Changes to a nanobody designed against a HicB family antitoxin

The target is a type II toxin-antitoxin system HicB family antitoxin from Roseiconus nitratireducens, possibly a single domain of it. All structures and outcomes here are computed, with effects on binding read from modelled complexes and the scores of their interfaces.

Target sequence: MRRHVFQALLTPDEECGGYTICALHYPGVVSEGETLEEAKEGISEAFLAMLESRVAHGESMMYSDLPVVEQEENSRVIRIVVDG

Starting nanobody: QVQLVETGGGLVQAGGSLRLSCAASGNIVYALTMGWYRQAPGKQRELVAAIKIAGSTKYADSVQGRFTISRDNAKNAVYLQMNSLTPEDTAVYFCNALVLPSVRYPIPEKYWGQGTQVTVSS

The two are predicted to dock like this:
């Protein structure tokens, strides 16, 4: 049981509604949801599944320098905390 | 630099089918939402179908049940299967994608294909 923290890009979807969310440093760790909380829960589950399979590893070093798009309807980088 | 390349347009008889394909190439970390739009002469460009990265879809009412959007995330490709075509489906069809080109500067950018003509004859 460990706590994991990773960066994800959260993107509101103007065409389909809801959100798309994707991990910046763990290729293929992605999800979506109708609400922000659903998207966060989904990517947390995807991250834990990736750890089980050990298919992907991300970059760990550059989070402090990432630009952030600051609006609800625009993409932004957020931190995801997962207890696994 | 990202480019979208469309294939599969053409002339088809009413009631027929076509399959459009579009692949994104270049510097791509993720292709986020991908989709198809169309524009008939004298009309505004309209959404036909869109698909999110995990597979959720949306369709225009006029194509629901006849068209199916799908994607192949490994190829950064999106497809539109168009069945039961009518002359009202005649238009230039454009592929579109919201793309994340870099993790260091994670700002998604929207790209458009050049368009492919679909013509449905009576």
């Amino acid at each position: 049981m460990r706590r994991h923290v990773f960066q994800a890009l959260l993107t509101p979807d103007e065409e389909c509604g809801g959100y798309t969310i994707c991990a910046l440093h763990y290729p293929g760790v992605v999800s979506e949801g109708e609400t922000l909380e659903e998207a966060k829960e989904g990517i947390s589950e995807a991250f834990l599944a990736m750890l089980e399979s050990r298919v992907a590893h991300g970059e760990s070093m550059m989070y402090s320098d990432l630009p952030v798009v600051e609006q609800e309807e625009n993409s932004r980088v957020i931190r995801i905390v997962v207890d696994g | 630099q990202v480019q979208l390349v469309e294939t599969g347009g053409g002339l088809v008889q009413a009631g027929g089918s076509l399959r459009l394909s579009c692949a994104a190439s270049g510097n791509i970390v993720y292709a986020l939402t991908m989709g198809w739009y169309r524009q008939a002469p004298g009309k505004q460009r309209e959404l036909v179908a869109a698909i999110k990265i995990a597979g959720s879809t949306k369709y225009a009412d006029s194509v629901q049940g006849r068209f199916t959007i799908s994607r192949d995330n490994a190829k950064n490709a999106v497809y539109l299967q168009m069945n039961s075509l009518t002359p009202e489906d005649t238009a230039v069809y454009f592929c579109n994608a919201l793309v994340l080109p870099s993790v260091r500067y994670p700002i998604p950018e929207k790209y458009w294909g050049q368009g492919t003509q679909v013509t449905v004859s009576s």

Residues are numbered sequentially along each chain, with no antibody scheme. The starting design uses all three binding loops. In CDR1, Tyr30 lies against target Cys22, Ala23 and Val30. CDR2 runs beside the target strand carrying Ser31 and Glu32, while CDR3 covers target Leu9, Leu24 and Val77. Framework residues Tyr37 and Leu47 meet an acidic target loop at Glu15.

The first design has phenylalanine in place of Tyr30 and aspartate in place of Leu32 in CDR1, serine for Lys52 in CDR2 and arginine for Pro106 in CDR3. It comes out far behind in the prediction, with no reliable placement on the target. Leu32 had rested on target Thr11, and Pro106 on target Leu24 and Val77. Charges may suit these spots poorly, but no single change can be blamed.

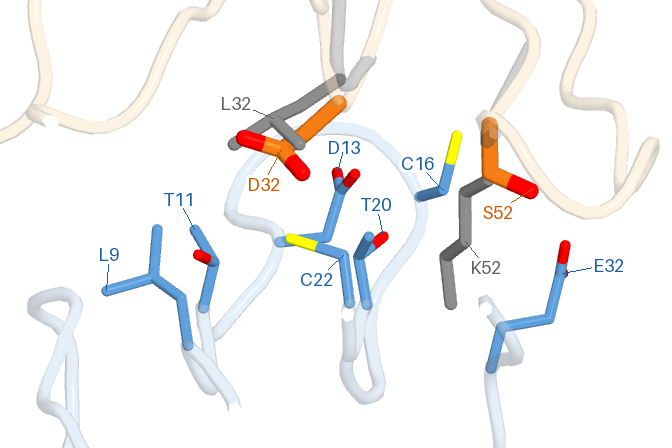
Ser52 and Asp32 laid onto the earlier pose near target Thr11, Asp13 and Glu32, with old side chains gray, new ones orange and target residues blue. These views use one predicted model apiece and draw its polar contacts as dashes; the text goes by what most predictions agree on, which may be fewer bonds.

Leucine in place of Ala54 in CDR2 is predicted to strengthen binding. Like alanine, it lies against target Ser31 and Glu32 and makes a backbone hydrogen bond to Glu32. The partners are unchanged, so the larger nonpolar side chain probably covers the same stretch of strand more fully. Leu54 is carried forward.

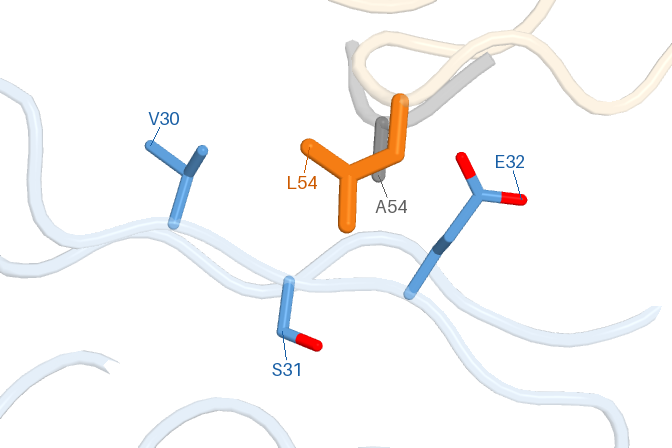
Leucine in place of Ala54, with target Val30, Ser31 and Glu32.

Valine replaces Ala31 in CDR1, and CDR3 takes lysine for Asn96, aspartate for Leu98 and asparagine for Tyr105. Computed binding goes up. Asn96 only grazed target Glu15, whereas Lys96 forms a salt bridge with it, and Lys110 gives up its own bridge to that residue. The new pairing may account for the gain, though it is not tested alone. Asp98 puts an unpromising negative charge near the same glutamate, Val31 makes no lasting contact, and Asn105 just brushes target Gln71. All four changes are kept.

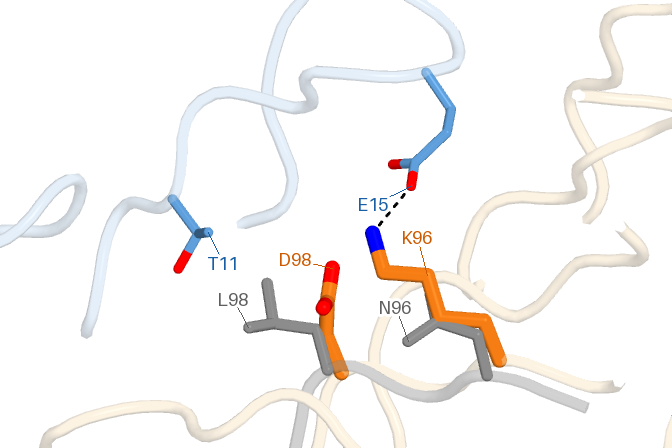
Lysine for Asn96 and aspartate for Leu98, with target Thr11 and Glu15.

With tyrosine for Leu32 and asparagine for Thr33 in CDR1, leucine for Lys52 in CDR2 and tyrosine for Asp98 in CDR3, the design badly underperforms in silico. The model finds no dependable binding arrangement. Thr33 had hydrogen-bonded to target Asp13, and Lys52 to the backbone of target Gly17. Disturbing this polar patch while adding bulky rings may outweigh any relief from removing the Asp98 charge.

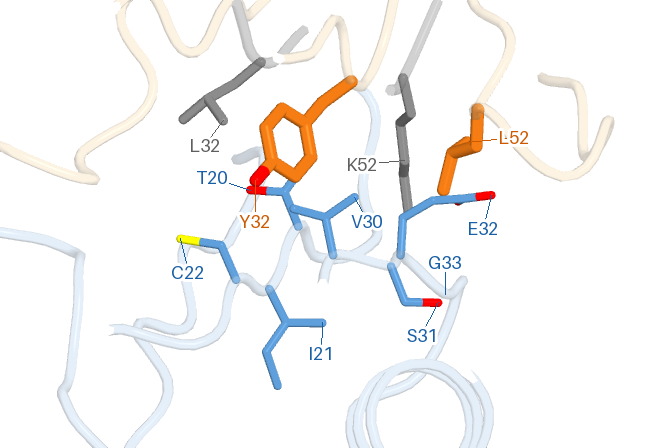
Leucine for Lys52 and tyrosine for Leu32, with target Thr20, Cys22, Val30 and Glu32.

Glycine in place of Thr33 and isoleucine in place of Asp98 come with leucine for Ile53 and aspartate for Leu54 in CDR2. The result is far inferior by the score, and the complex is too uncertain to read. Ile53 had fitted against target Thr20 and Val30. Glycine cannot offer the threonine hydroxyl to target Asp13, and Asp54 would bring a negative charge beside target Glu32, so several causes are plausible.

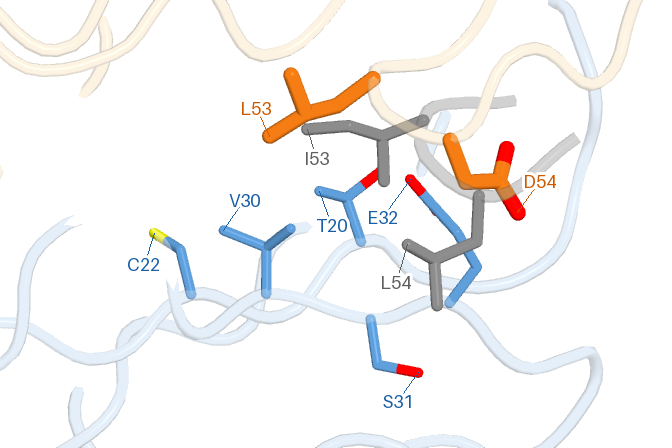
Leucine for Ile53 and aspartate for Leu54, with target Thr20, Val30, Ser31 and Glu32.

Methionine in place of Tyr30 in CDR1 sends computed binding sharply down. In the best design so far, the tyrosine lies on target Cys22, Ala23 and Val30 and hydrogen-bonds to the backbone of target Ala23 and Tyr26. Methionine keeps only the contacts with Cys22 and Val30. CDR2 loosens too, as Ile53 leaves target Thr20 and Gly55 loses its backbone bond to target Glu32. A nonpolar chain appears insufficient where a rigid ring and a hydroxyl served together.

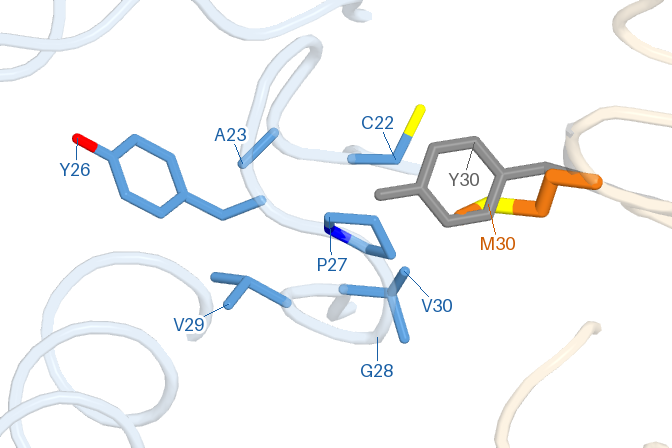
Methionine in place of Tyr30, with target Cys22, Ala23, Tyr26 and Val30.

A design with serine for Tyr30, arginine for both Lys52 and Asp98, and phenylalanine for Arg104 in CDR3 falls far behind in the prediction. It does gain salt bridges, from Arg52 to target Glu34 and from Lys96 to target Glu14. However, Ser30 hardly reaches target Val30, and Phe104 only skims target Pro67, where the arginine had rested. Given the methionine result, losing the tyrosine is a likely contributor.

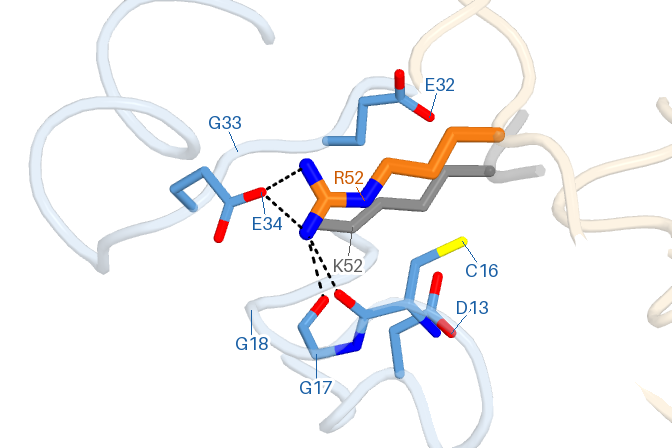
Arginine in place of Lys52, with target Cys16, Gly17, Glu32 and Glu34.

CDR2 takes glycine in place of Lys52 and alanine in place of Thr57, while CDR3 takes aspartate for Ser102 and tyrosine for Glu109. This design outperforms the best so far in silico. Glycine gives up the lysine's bond to target Gly17 and most of its contact with target Asp13, Cys16 and Glu32. In exchange, Ile53 and Ser56 make backbone hydrogen bonds to target Glu32, replacing the one from Gly55, and Leu32 reaches target Thr20. The other three new residues have no steady contacts. Glycine may let CDR2 settle better along the strand, though the credit belongs to the group, and all four are carried forward.

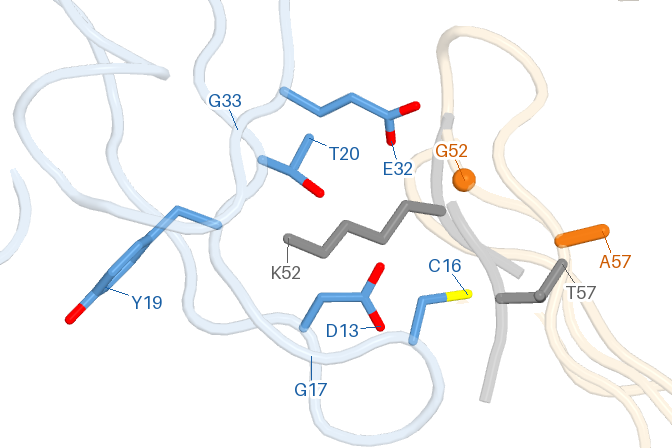
Glycine for Lys52 and alanine for Thr57, with target Asp13, Cys16, Gly17 and Glu32.

Leucine in place of Ile51 in CDR2 is predicted to weaken binding greatly. Either residue makes only glancing contact with target Cys16, so direct contacts do not explain the drop. Neighbouring Ile53 does lose target Thr20, hinting that the branching of Ile51 helps shape the loop.

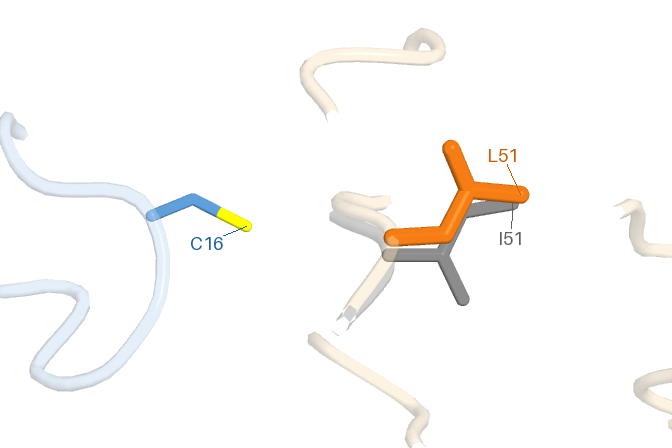
Leucine in place of Ile51, with target Cys16.

Putting tyrosine in place of Lys110 in CDR3 makes the design much inferior by the score. In the best design so far, this lysine forms a salt bridge with target Glu14. The uncharged ring scarcely meets that glutamate, which suggests that the acidic loop needs a positive partner here.

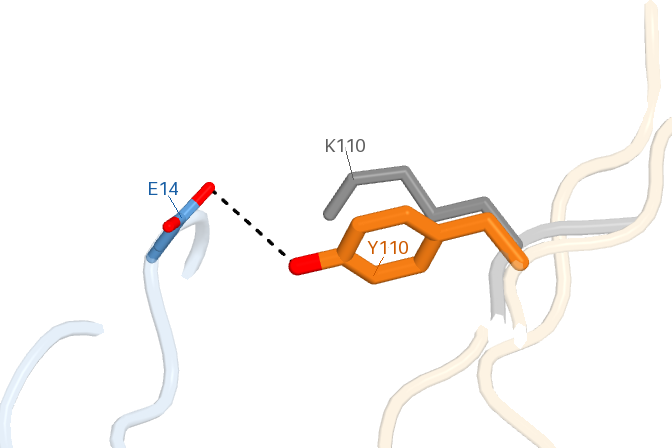
Tyrosine in place of Lys110, with target Glu14.

Serine for Ile53 and phenylalanine for Lys58 in CDR2 are combined with tryptophan for Leu100 and phenylalanine for Val103 in CDR3. Computed binding drops steeply, and no trustworthy pose emerges. Serine is small for the surface of target Thr20 and Val30, and phenylalanine cannot repeat the Lys58 hydrogen bond to the backbone of target Glu15. The larger CDR3 rings might also crowd target Leu9 and Leu24, where the old side chains sat.

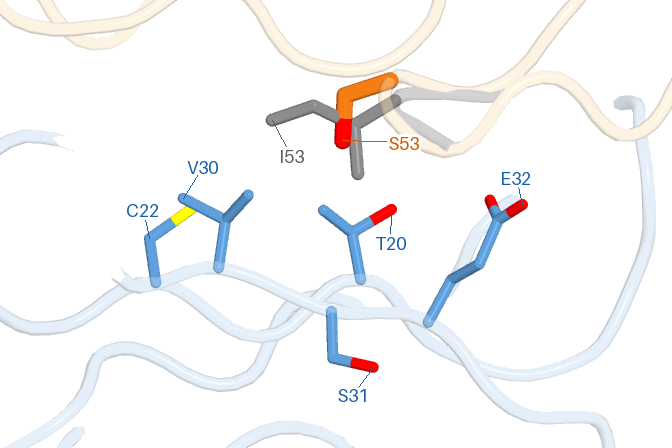
Ser53 laid onto the earlier pose, with target Thr20, Val30 and Glu32.

Isoleucine replaces Thr33 in CDR1, while CDR3 takes serine for Val103, glutamine for Pro106 and leucine for Ile107. The design underperforms by a wide margin in silico. Gln106 gains hydrogen bonds to target Gln71 and Asn74, and Leu107 settles on target Arg76. But target Leu24 loses most of its cover from positions 103 and 106, Ile33 cannot hydrogen-bond to target Asp13, and Leu54 loses its backbone bond to target Glu32. The new peripheral contacts seem poor compensation.

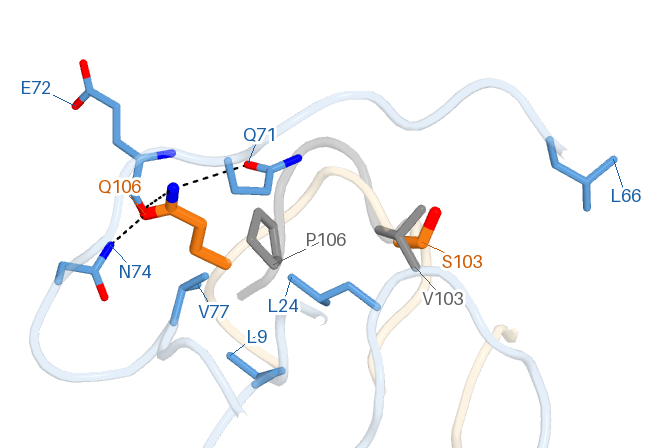
Glutamine for Pro106 and serine for Val103, with target Leu24, Gln71, Asn74 and Val77.

Leucine for Ile53 and aspartate for Leu54, now joined by phenylalanine for Pro106 and asparagine for Lys110, come out far behind in the prediction. The nanobody has no convincing position on the target. The design removes both the leucine on target Ser31 and Glu32 and the lysine paired with target Glu14, and either loss could contribute.

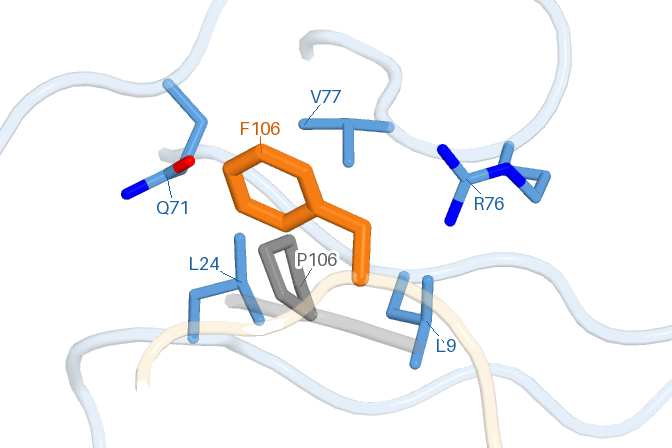
Phe106 laid onto the earlier pose, with target Leu24, Gln71 and Val77.

Lysine returns in place of Gly52, along with asparagine for Asp102, phenylalanine for Pro106 and glutamate for Ile107 in CDR3. Computed binding goes down. Lys52 recovers its old contacts, including the bond to target Gly17, but Leu32 leaves target Thr20. Phe106 keeps target Leu24 while losing Gln71 and Val77, and neither Asn102 nor Glu107 holds on to the target. This fits a preference for Gly52 or Pro106 without separating the two.

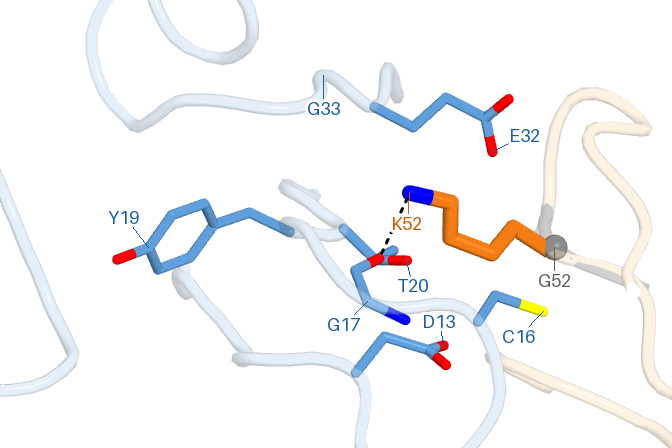
Lysine in place of Gly52, with target Asp13, Cys16, Gly17 and Glu32.

Restoring alanine in place of Leu54 is predicted to weaken binding substantially. The backbone bond to target Glu32 survives and Gly55 regains its own, but contact with target Ser31 is lost. Together with the earlier gain from leucine, this points to the value of the larger side chain itself.

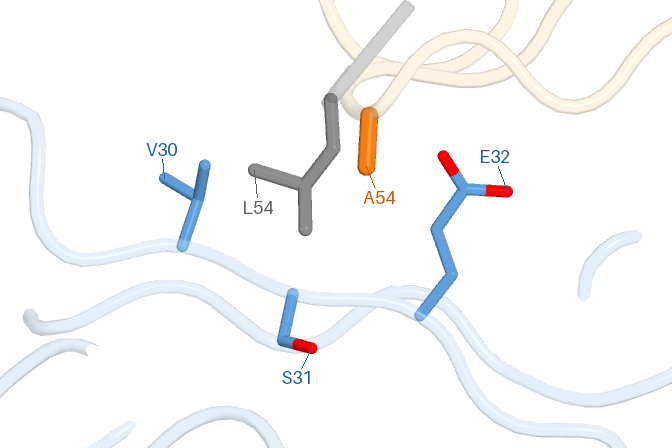
Alanine in place of Leu54, with target Val30, Ser31 and Glu32.

Arginine in place of Ser56 in CDR2 leaves computed binding about level. It keeps the backbone bond to target Glu32 and trades the serine's side-chain bond to that residue for bonds to the backbone of target Cys16 and Gly17. These exchanges may roughly cancel, and Ser56 stays.

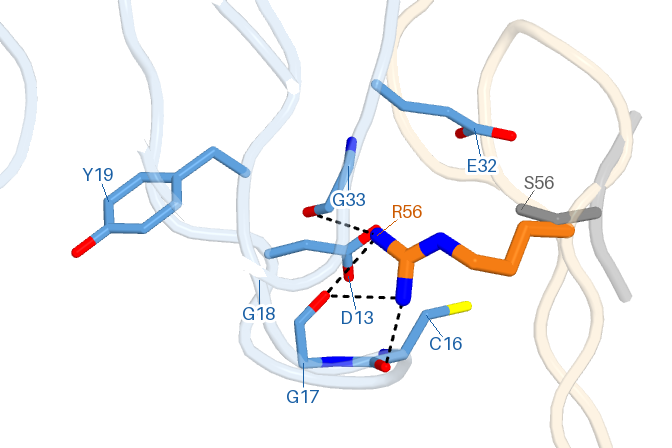
Arginine in place of Ser56, with target Cys16, Gly17 and Glu32.

A design with proline for Leu32 in CDR1, lysine for Leu54 in CDR2, and arginine for Ile107 and threonine for Pro108 in CDR3 is far inferior by the score. Pro32 keeps target Thr11 and Thr20, and Arg107 gains a salt bridge with target Glu72. Lys54 still lies along the strand but loses the backbone bond to target Glu32, while Thr108 only brushes target Leu9, on which the proline sat. Those losses may outweigh the added charge pair.

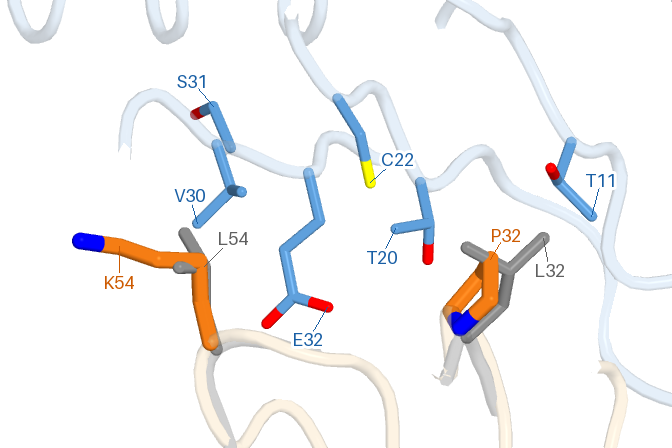
Lysine for Leu54 and proline for Leu32, with target Thr11, Thr20, Ser31 and Glu32.

The best design overall is the one that introduced Gly52. It carries Val31, Gly52, Leu54, Ala57, Lys96, Asp98, Asp102, Asn105 and Tyr109, has a confidently modelled interface, and comes out far ahead of the start in the prediction.

Final nanobody: QVQLVETGGGLVQAGGSLRLSCAASGNIVYVLTMGWYRQAPGKQRELVAAIGILGSAKYADSVQGRFTISRDNAKNAVYLQMNSLTPEDTAVYFCKADVLPDVRNPIPYKYWGQGTQVTVSS

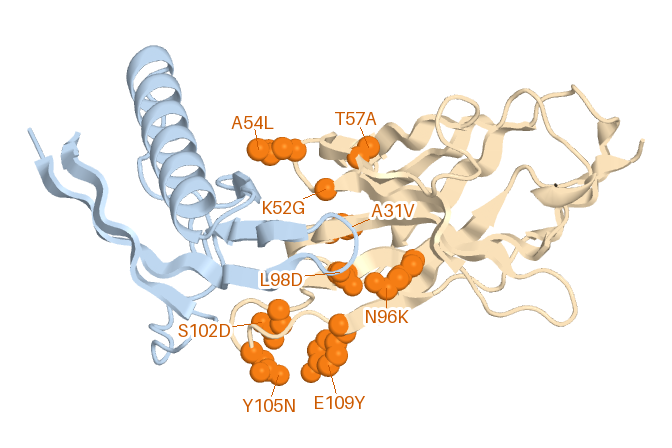
The whole final complex, with the target pale blue, the nanobody pale orange and side chains that differ from the start as orange spheres.

The predictions favor a binder with tyrosine at position 30, its ring on target Cys22 and Val30 and its hydroxyl available to the target backbone. They favor leucine at 54 over target Ser31 and Glu32, isoleucine at 51, and a positive side chain at 110 facing target Glu14. Each of these preferences is supported by a single change.

Combined changes give weaker support for Gly52 and Ile53 in a CDR2 whose backbone bonds to target Glu32, for Lys96 against target Glu15, and for a hydroxyl at 33 against target Asp13. They likewise favor compact nonpolar residues at 100, 103, 106 and 108 over target Leu9, Leu24 and Val77. Position 56 accepts either serine or arginine. The predictions argue against removing the tyrosine at 30, shrinking or charging position 54, and trading established nonpolar contacts for polar ones at the rim.